# Designing a nanobody against Recombination enhancement, RecA-dependent nuclease

The target is Recombination enhancement, RecA-dependent nuclease, or possibly one domain of it: MVRKKKSVLTSDWEFCYLCGQQAECTHHVFGGSRRRTSTAEGFQVPLCNRCHNMSDNSVHFNRALELDLKQRCQAAYEKKHTREEFIKLIGRNYLE

The starting nanobody, numbered sequentially along its chain: QVQLVESGGGLVQAGGSLRLSCAASGSTVSTYIMGWYRQAPGKQRELVAVIFTSGIIAYADSVEGRSTISSDNAKNTVYLQLSSLKPEDTAVYYCNAMRYPDLDGERGGDYWGQGTQVTVSS

Predicted starting complex, target first:
């Protein structure tokens, strides 16, 4: 039995979230100590290896993209939860 | 699908300014991550500026303080204002649109214009 991956941002795990090419990996929006939380809450999207490997993107684009995705994940979470719950879960507020 | 047409390139003297335009058709620019990239001969394409649907903007270090990206949703057009131009800004400038898929199953997309030449003379 194949478990479907959870995402608050997309239901399509076949194609890259950014470019629409074949998905090759899972990008966890909150990494490091928050990676398990990203998996559990669906703060993750499919990416192709090119989009996931930031060697072809500028550092500035990648930082802006990460912030944008964090904001989108927080907005999706807050449809069913409070901002205080998000801050407790992730440790920071990304929305104003 | 979206079609992108750049304009506003040309020959300019160092220290001058240009405003590049990216006219979009087939879809609304406000739903896309809109970006400007450039490629000089023999070099890799590099980011110049990007604006996200949330309003987040990023610039490359090489143009920060000398460039402004903006959009005019009524004209469905994105602009790049370049000032204090240098010969190293000589490149073909491309407009790019990327859209995240939504939960209704629409795919993300990556769209490019054909580019406009900017040449900065010393």
């Amino acid at each position: 039995m194949v478990r479907k991956k959870k995402s608050v941002l997309t239901s399509d795990w076949e194609f890259c979230y950014l470019c629409g090419q074949q998905a090759e990996c899972t990008h966890h929006v909150f990494g490091g100590s928050r990676r398990r939380t990203s998996t559990a809450e669906g703060f993750q999207v499919p990416l192709c290896n090119r989009c996931h490997n930031m060697s072809d993107n500028s550092v500035h684009f990648n930082r802006a993209l990460e912030l944008d995705l964090k904001q989108r994940c927080q907005a999706a979470y807050e449809k069913k939860h409070t901002r205080e719950e998000f801050i407790k879960l992730i440790g920071r507020n990304y929305l104003e | 699908q979206v079609q992108l047409v750049e304009s506003g390139g040309g020959l300019v003297q160092a220290g001058g300014s240009l405003r590049l335009s990216c006219a979009a058709s087939g879809s609304t620019v406000s739903t896309y991550i809109m970006g400007w990239y450039r490629q000089a001969p023999g070099k890799q394409r590099e980011l110049v500026a990007v604006i996200f649907t949330s309003g987040i903007i990023a610039y490359a270090d090489s143009v920060e303080g000398r460039s402004t990206i903006s959009s005019d949703n009524a004209k469905n057009t994105v602009y790049l204002q370049l000032s204090s131009l240098k010969p190293e800004d000589t490149a073909v400038y491309y407009c790019n649109a990327m859209r995240y898929p939504d939960l209704d199953g629409e795919r993300g997309g990556d769209y490019w214009g054909q580019g406009t030449q900017v040449t900065v003379s010393s």

None of these binders has been made or tested, so all structures and binding effects are predictions.

## 1. F52H, R107Q and G109L

The binder's F52 rests against target F61, A64, L65 and D68, its R107 meets target F15, and its G109 grazes target L18 and C19. What happens with F52H, R107Q and G109L together?

The design ranks far lower, and the starting sequence remains the template. No reliable pose emerges. A smaller, more polar ring may suit the largely hydrophobic patch poorly, but any of the three mutations could be responsible.

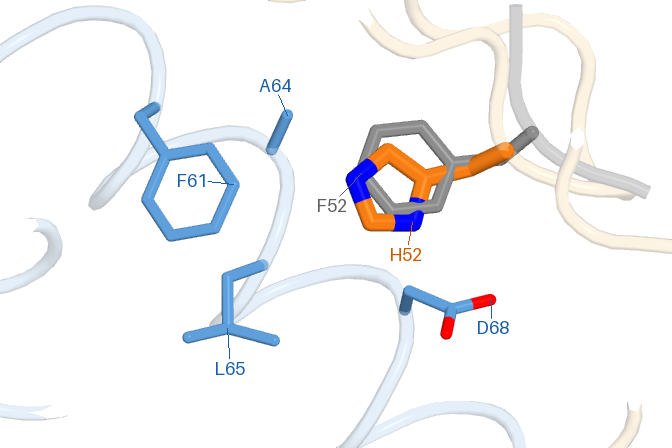
F52H beside target F61, A64, L65 and D68, with the old side chain gray, the new one orange and target residues blue. Throughout, dashed lines are the polar contacts of just the one model drawn; the text follows the consensus of the predictions, so the two can differ.

## 2. Y100W and G105S

In CDR3, the binder's Y100 sits among target Y17, L18, L65, L69 and R72 and hydrogen-bonds to D68, while binder G105 has no steady partner. How do Y100W and G105S fare?

The modelled interaction gets much weaker, and the binder cannot be placed with confidence. Tryptophan is bulkier and lacks tyrosine's hydroxyl, which may spoil the fit, though the serine could also disturb the loop.

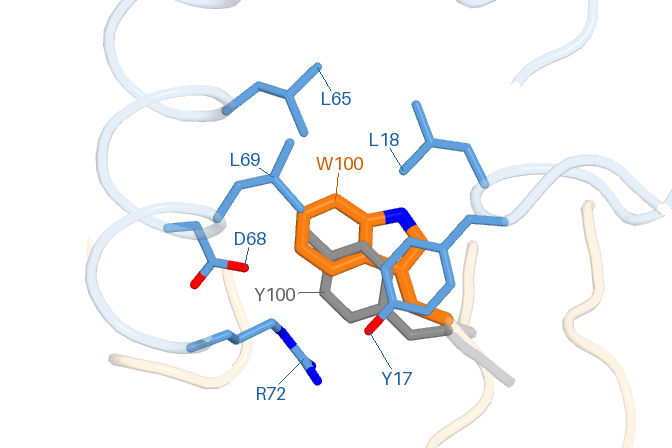
Y100W among target Y17, L18, L65, D68, L69 and R72.

## 3. R99K and D102G

Binder R99 only brushes target Y17 and L18, and binder D102 just reaches target T10. Do R99K and D102G make a difference?

The design ranks higher and becomes the template. K99 has no steady contact, G102 skims target L9, T10 and S11, and the neighbouring binder L103 gains target V8, although some packing is lost elsewhere. Glycine may let the loop settle along this stretch, but its effect cannot be separated from the lysine's.

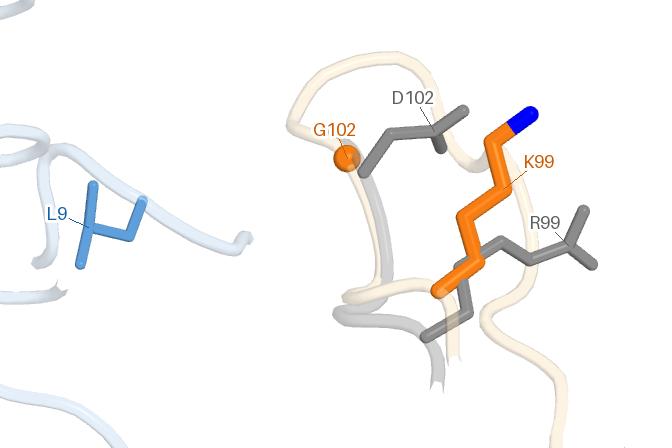
D102G and R99K, with target L9.

## 4. F52H and G102N

Binder F52 now lies against target A64, L65 and D68, and G102 lightly touches target L9 through S11. What follows from F52H with G102N?

The pair ranks far lower, with no dependable pose. Histidine at 52 has now appeared in two large drops, which casts suspicion on it, although asparagine could also restrict a turn that glycine allows.

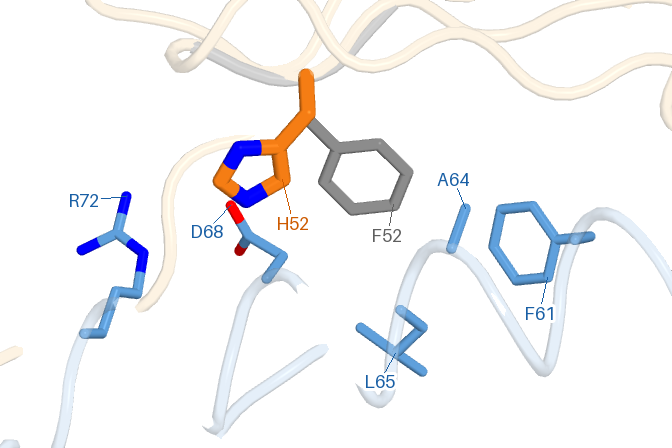
F52H laid onto the earlier design's pose, near target F61, A64, L65, D68 and R72.

## 5. A58D

The binder's small A58, in CDR2, touches target H60. What does A58D do by placing a carboxylate there?

It makes the modelled interaction much weaker, even though D58 hydrogen-bonds to target H60 and also touches A64. The contacts do not explain the drop. One possibility is that stripping water from the charge costs more than the new bond returns.

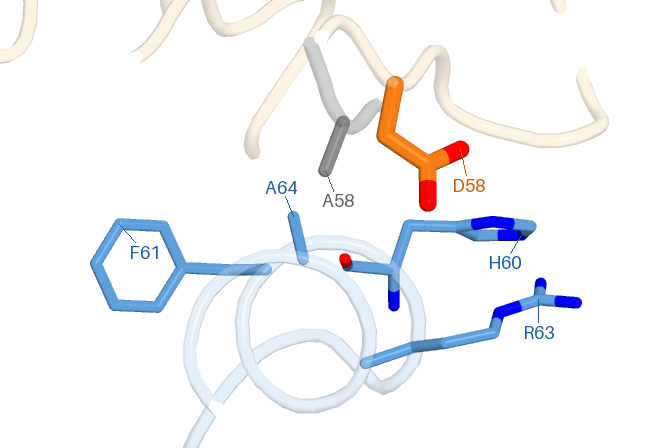
A58D with target H60, F61, R63 and A64.

## 6. Y100R

The template's Y100 contacts target Y17, L18, L69 and R72 and hydrogen-bonds to the acidic D68. How does a positive charge, through Y100R, suit this site?

The variant ranks lower. R100 forms a salt bridge with target D68, but it loses L18 and L69 and lies close to the positive R72. Repulsion and lost hydrophobic packing probably outweigh the new ion pair.

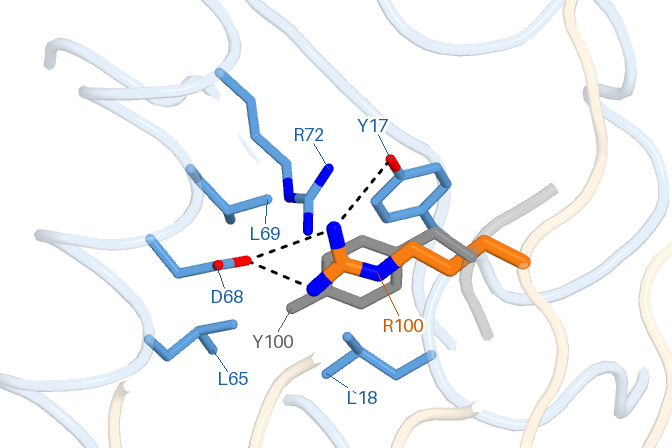
Y100R amid target Y17, L18, L65, D68, L69 and R72.

## 7. A58D and Y100I

Binder A58 still meets target H60, and Y100 still spans target Y17, L18 and the helix bearing D68. What if A58D is combined with Y100I?

The design falls far below the template, and its pose is uncertain. A58D alone already causes a large drop, so this step says little about isoleucine, though that side chain cannot supply tyrosine's hydrogen bond.

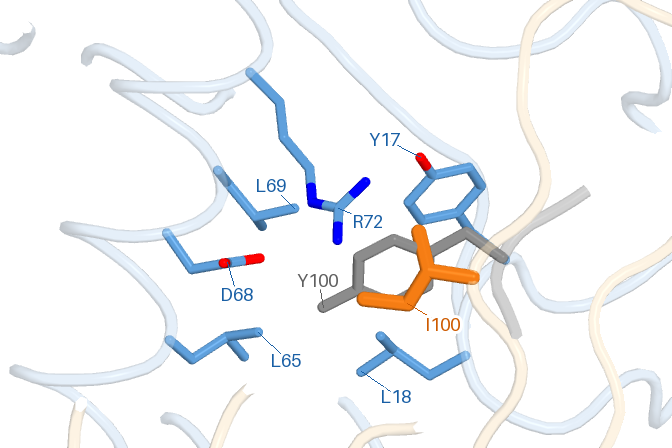
Y100I with target Y17, L18, L65, D68, L69 and R72.

## 8. I56L

In CDR2, binder I56 leans on the target helix at A64, L67 and D68. Does I56L, a swap between isomers, matter?

It does, as the modelled interaction gets weaker. L56 keeps target A64 and L67 but loses D68. The two side chains are similarly hydrophobic, so isoleucine's branch near the backbone probably matches the helix surface better.

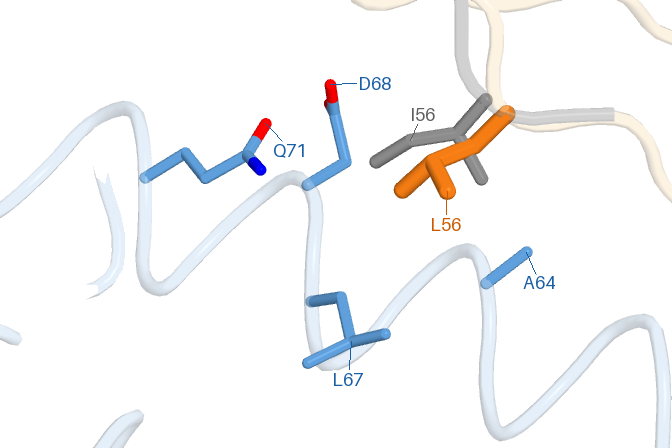
I56L against target A64, L67, D68 and Q71.

## 9. P101A

The binder's P101 rests on target Y17. What comes of removing its ring with P101A?

The modelled interaction gets stronger, and this becomes the template. A101 still touches target Y17 and adds a backbone-to-backbone hydrogen bond with it. Elsewhere, binder L47, F52 and D61 pick up packing against target S58, F61 and H60, respectively. Alanine has the amide hydrogen that proline lacks and a freer backbone, either of which could allow the new pairing.

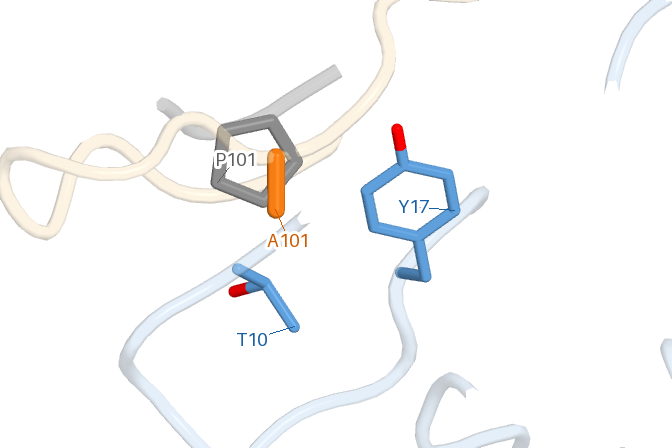
P101A beside target T10 and Y17.

## 10. A58D

In the new template, binder A58 again touches target H60. How does A58D fare in this setting?

It ranks lower here too. D58 hydrogen-bonds to target H60 and now forms a salt bridge with R63. These favorable-looking contacts do not account for the result, and the cost of partly burying a charge remains a plausible cause.

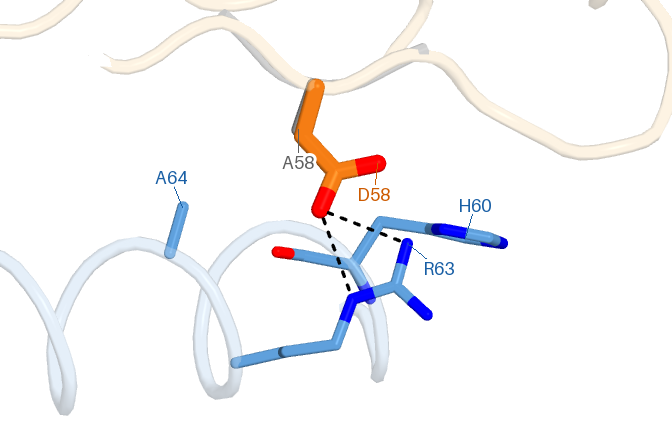
A58D near target H60, R63 and A64.

## 11. F52N and G109E

Binder F52 covers target F61, A64, L65 and D68, while the backbone of G109 now hydrogen-bonds to that of target L18. Where do F52N and G109E leave the design?

It ranks far lower. Both new residues make only glancing contact, the backbone bond to target L18 disappears, and binder S54 loses its hydrogen bond to target D68. Lost hydrophobic cover and disrupted backbone pairing may both contribute.

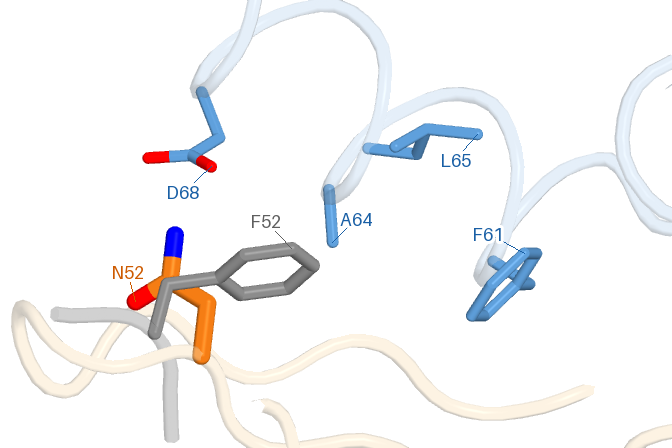
F52N facing target F61, A64, L65 and D68.

## 12. F52Y and L103N

Binder F52 occupies that same patch, and L103 lies along target L9 and T10, with a backbone hydrogen bond to S11. What is the effect of F52Y with L103N?

A much weaker modelled interaction results. Y52 loses target F61, while N103 stays against target L9 and T10 and hydrogen-bonds to the backbone of V8 and T10. Both mutations add polarity beside hydrophobic target residues, and either might be the costly one.

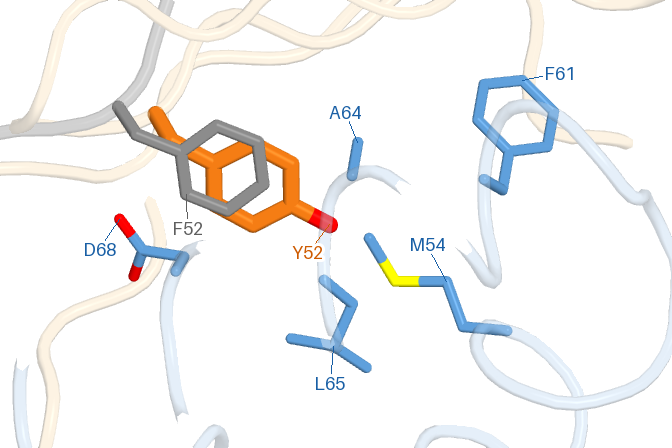
F52Y with target M54, F61, A64, L65 and D68.

## 13. A58D, Y59H and G109A

Binder A58 touches target H60, Y59 only brushes it, and G109 pairs with the backbone of target L18. How do A58D, Y59H and G109A behave together?

The combination ranks lower. D58 hydrogen-bonds to target H60, H59 remains peripheral, and A109 loses the backbone bond. The aspartate could explain the drop alone, though both replacements tried at 109 lose that bond, suggesting that its geometry favors glycine.

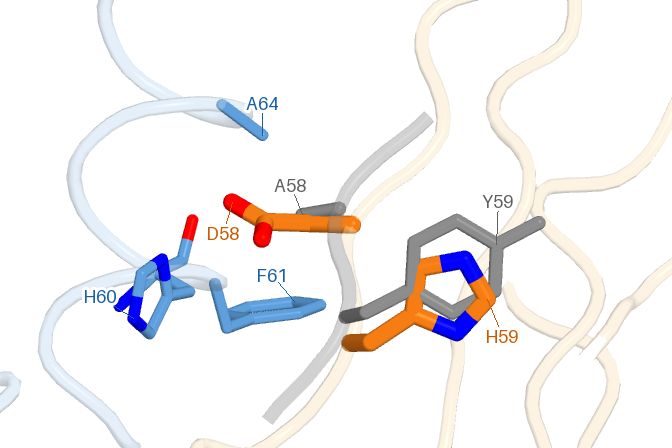
A58D and Y59H beside target H60, F61 and A64.

## 14. K99R and Y100F

Binder K99 grazes target Y17 and L18. Y100 contacts both, along with target L65, L69 and R72, and hydrogen-bonds to D68. What happens when K99R restores arginine and Y100F removes the hydroxyl?

The modelled interaction weakens. R99 stays marginal, while F100 loses the hydrogen bond and its packing against target D68 and L69. The missing hydroxyl is the likelier cause, although this step does not isolate it.

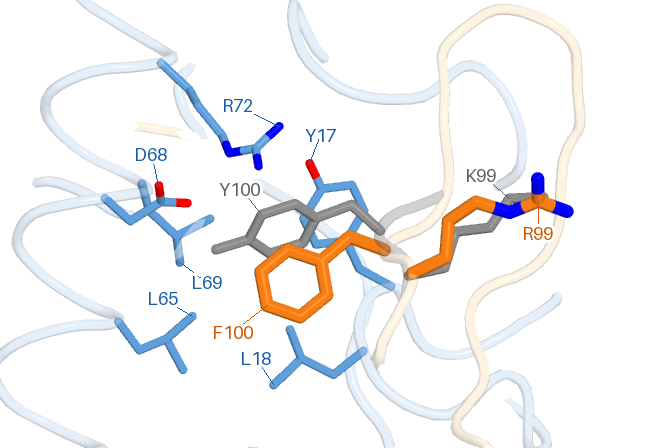
Y100F and K99R with target Y17, L18, L65, D68, L69 and R72.

## 15. S54G

Target D68 also accepts a hydrogen bond from the binder's S54, in CDR2. What does removing that side chain with S54G do?

The ranking stays about the same, and the template is kept. G54 makes only faint contact with target D68. The serine's bond seems to be worth little, perhaps because water can replace it.

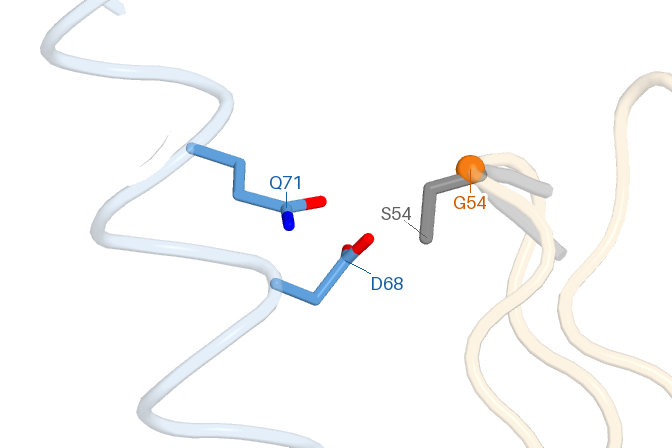
S54G near target D68 and Q71.

## 16. F52M and R107W

Binder F52 contacts target F61, A64, L65 and D68, and R107 lies against target F15. How does a design with F52M and R107W compare?

It ranks about level, so the template stands. M52 keeps those contacts except target F61, and W107 touches target D12 as well as F15. Methionine may be an adequate hydrophobic substitute, or a loss at one position may offset a gain at the other.

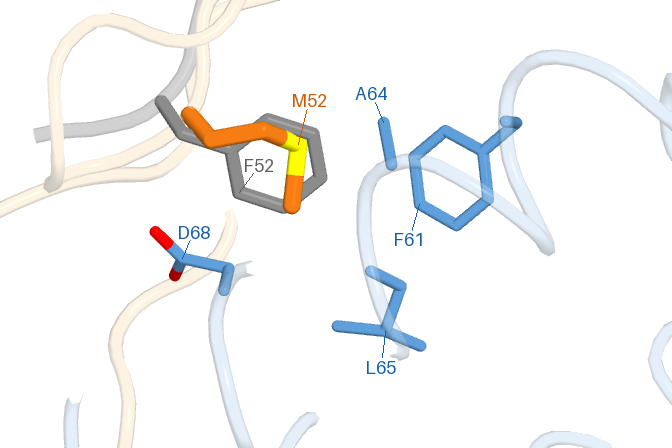
F52M against target F61, A64, L65 and D68.

## 17. G105F

The binder's G105, in CDR3, only skims target S11. What does G105F bring with its aromatic ring?

The modelled interaction gets far weaker, and no trustworthy pose is found. The ring may have no room, or the loop may need a backbone shape that favors glycine. A residue can matter even when it makes little contact.

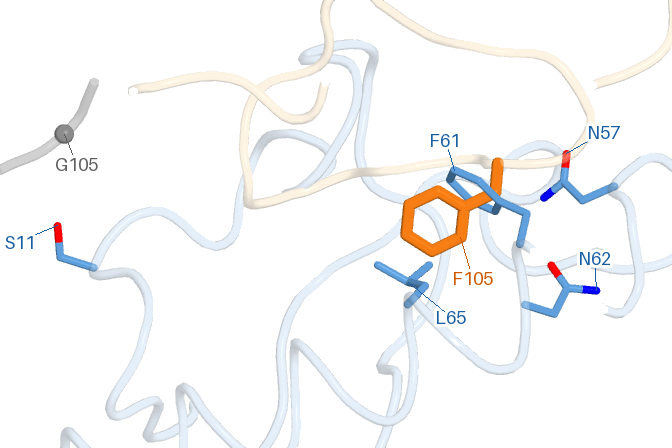
G105F laid onto the earlier design's pose, with target S11, N57, F61, N62 and L65.

## 18. Y59H, K99R and D110E

Binder Y59 brushes target H60, K99 brushes target Y17 and L18, and binder D110 has no steady partner. What do Y59H, K99R and D110E do together?

The design ranks higher and becomes the template. H59 and R99 remain marginal, but E110 lies against target C19, hydrogen-bonds with it backbone to backbone, and forms a salt bridge with target R50. Binder G102 also gains a backbone bond with target S11. Glutamate's extra reach is a plausible explanation, though the three mutations are not separated.

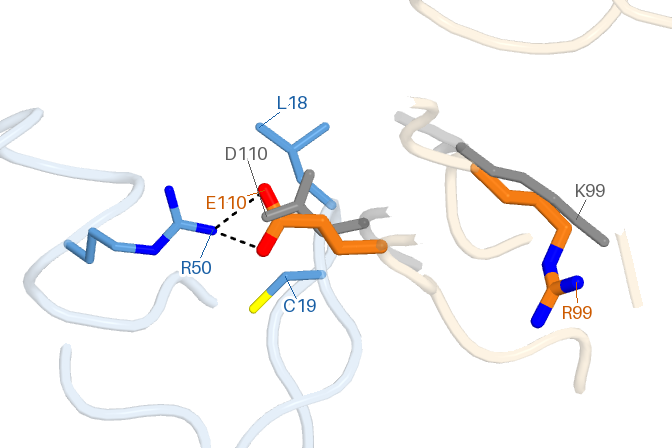
D110E and K99R with target L18, C19 and R50.

## 19. R99N, Y100H and E110G

Binder R99 grazes target Y17 and L18, Y100 contacts both plus target R72 and D68, and E110 holds target C19 and R50. What follows from R99N, Y100H and E110G?

The variant ranks far lower and is set aside. The pose shifts, leaving H100 and G110 without steady contacts, and binder A58 and D61 lose target H60. A backbone hydrogen bond from N99 to target R72 apparently cannot make up for losing both CDR3 anchors.

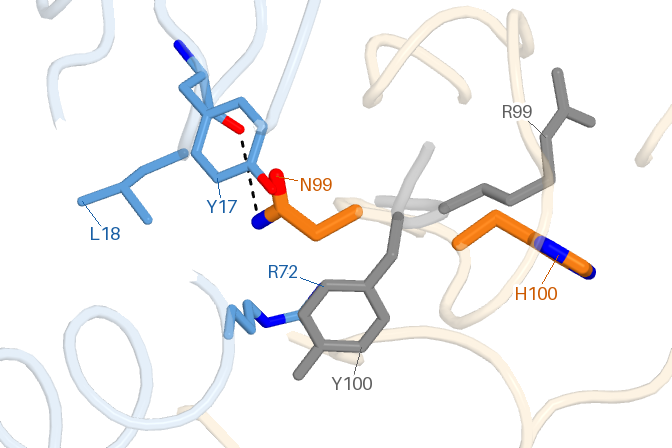
Y100H and R99N, with the old binder laid onto the new pose, near target Y17, L18 and R72.

## What the predictions favor for this target

The best design comes from step 18 and ranks far higher than the start. It carries Y59H, P101A, D102G and D110E, with position 99 back to arginine.

Its sequence is: QVQLVESGGGLVQAGGSLRLSCAASGSTVSTYIMGWYRQAPGKQRELVAVIFTSGIIAHADSVEGRSTISSDNAKNTVYLQLSSLKPEDTAVYYCNAMRYAGLDGERGGEYWGQGTQVTVSS

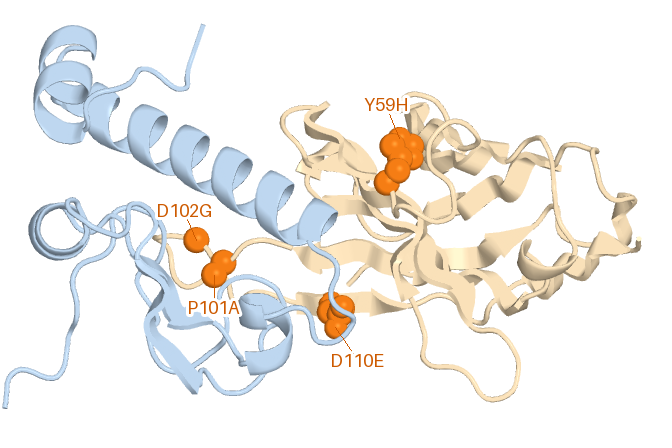
The whole final complex, with the target pale blue, the binder pale orange and side chains that differ from the start as orange spheres.

Against the target's helical face, from H60 to D68, the predictions favor well-fitted hydrophobic side chains. Binder L47, V50 and F52 gather around target F61, I56 fits along the helix, and the small A58 meets target H60, to which binder D61 hydrogen-bonds. Methionine at 52 is tolerated, at least alongside R107W. At binder position 100, tyrosine offers both a ring for target Y17, L18 and R72 and a hydroxyl for D68.

Along the target's loops, the predictions favor a CDR3 that bonds through its backbone: A101 with target Y17, G102 and L103 with S11, G109 with L18, and E110 with C19. Binder L103 also covers target V8 through T10, R107 rests on target F15, and the long acidic side chain of E110 reaches target R50.

The predictions disfavor aspartate at binder position 58, leucine at 56, arginine at 100, proline at 101 and phenylalanine at 105. Polar replacements at 52, other substitutes for Y100 and side chains at 109 also look unfavorable, though they appear only in combinations. An added hydrogen bond or salt bridge does not by itself ensure stronger predicted binding, particularly where it buries a charge or displaces good packing.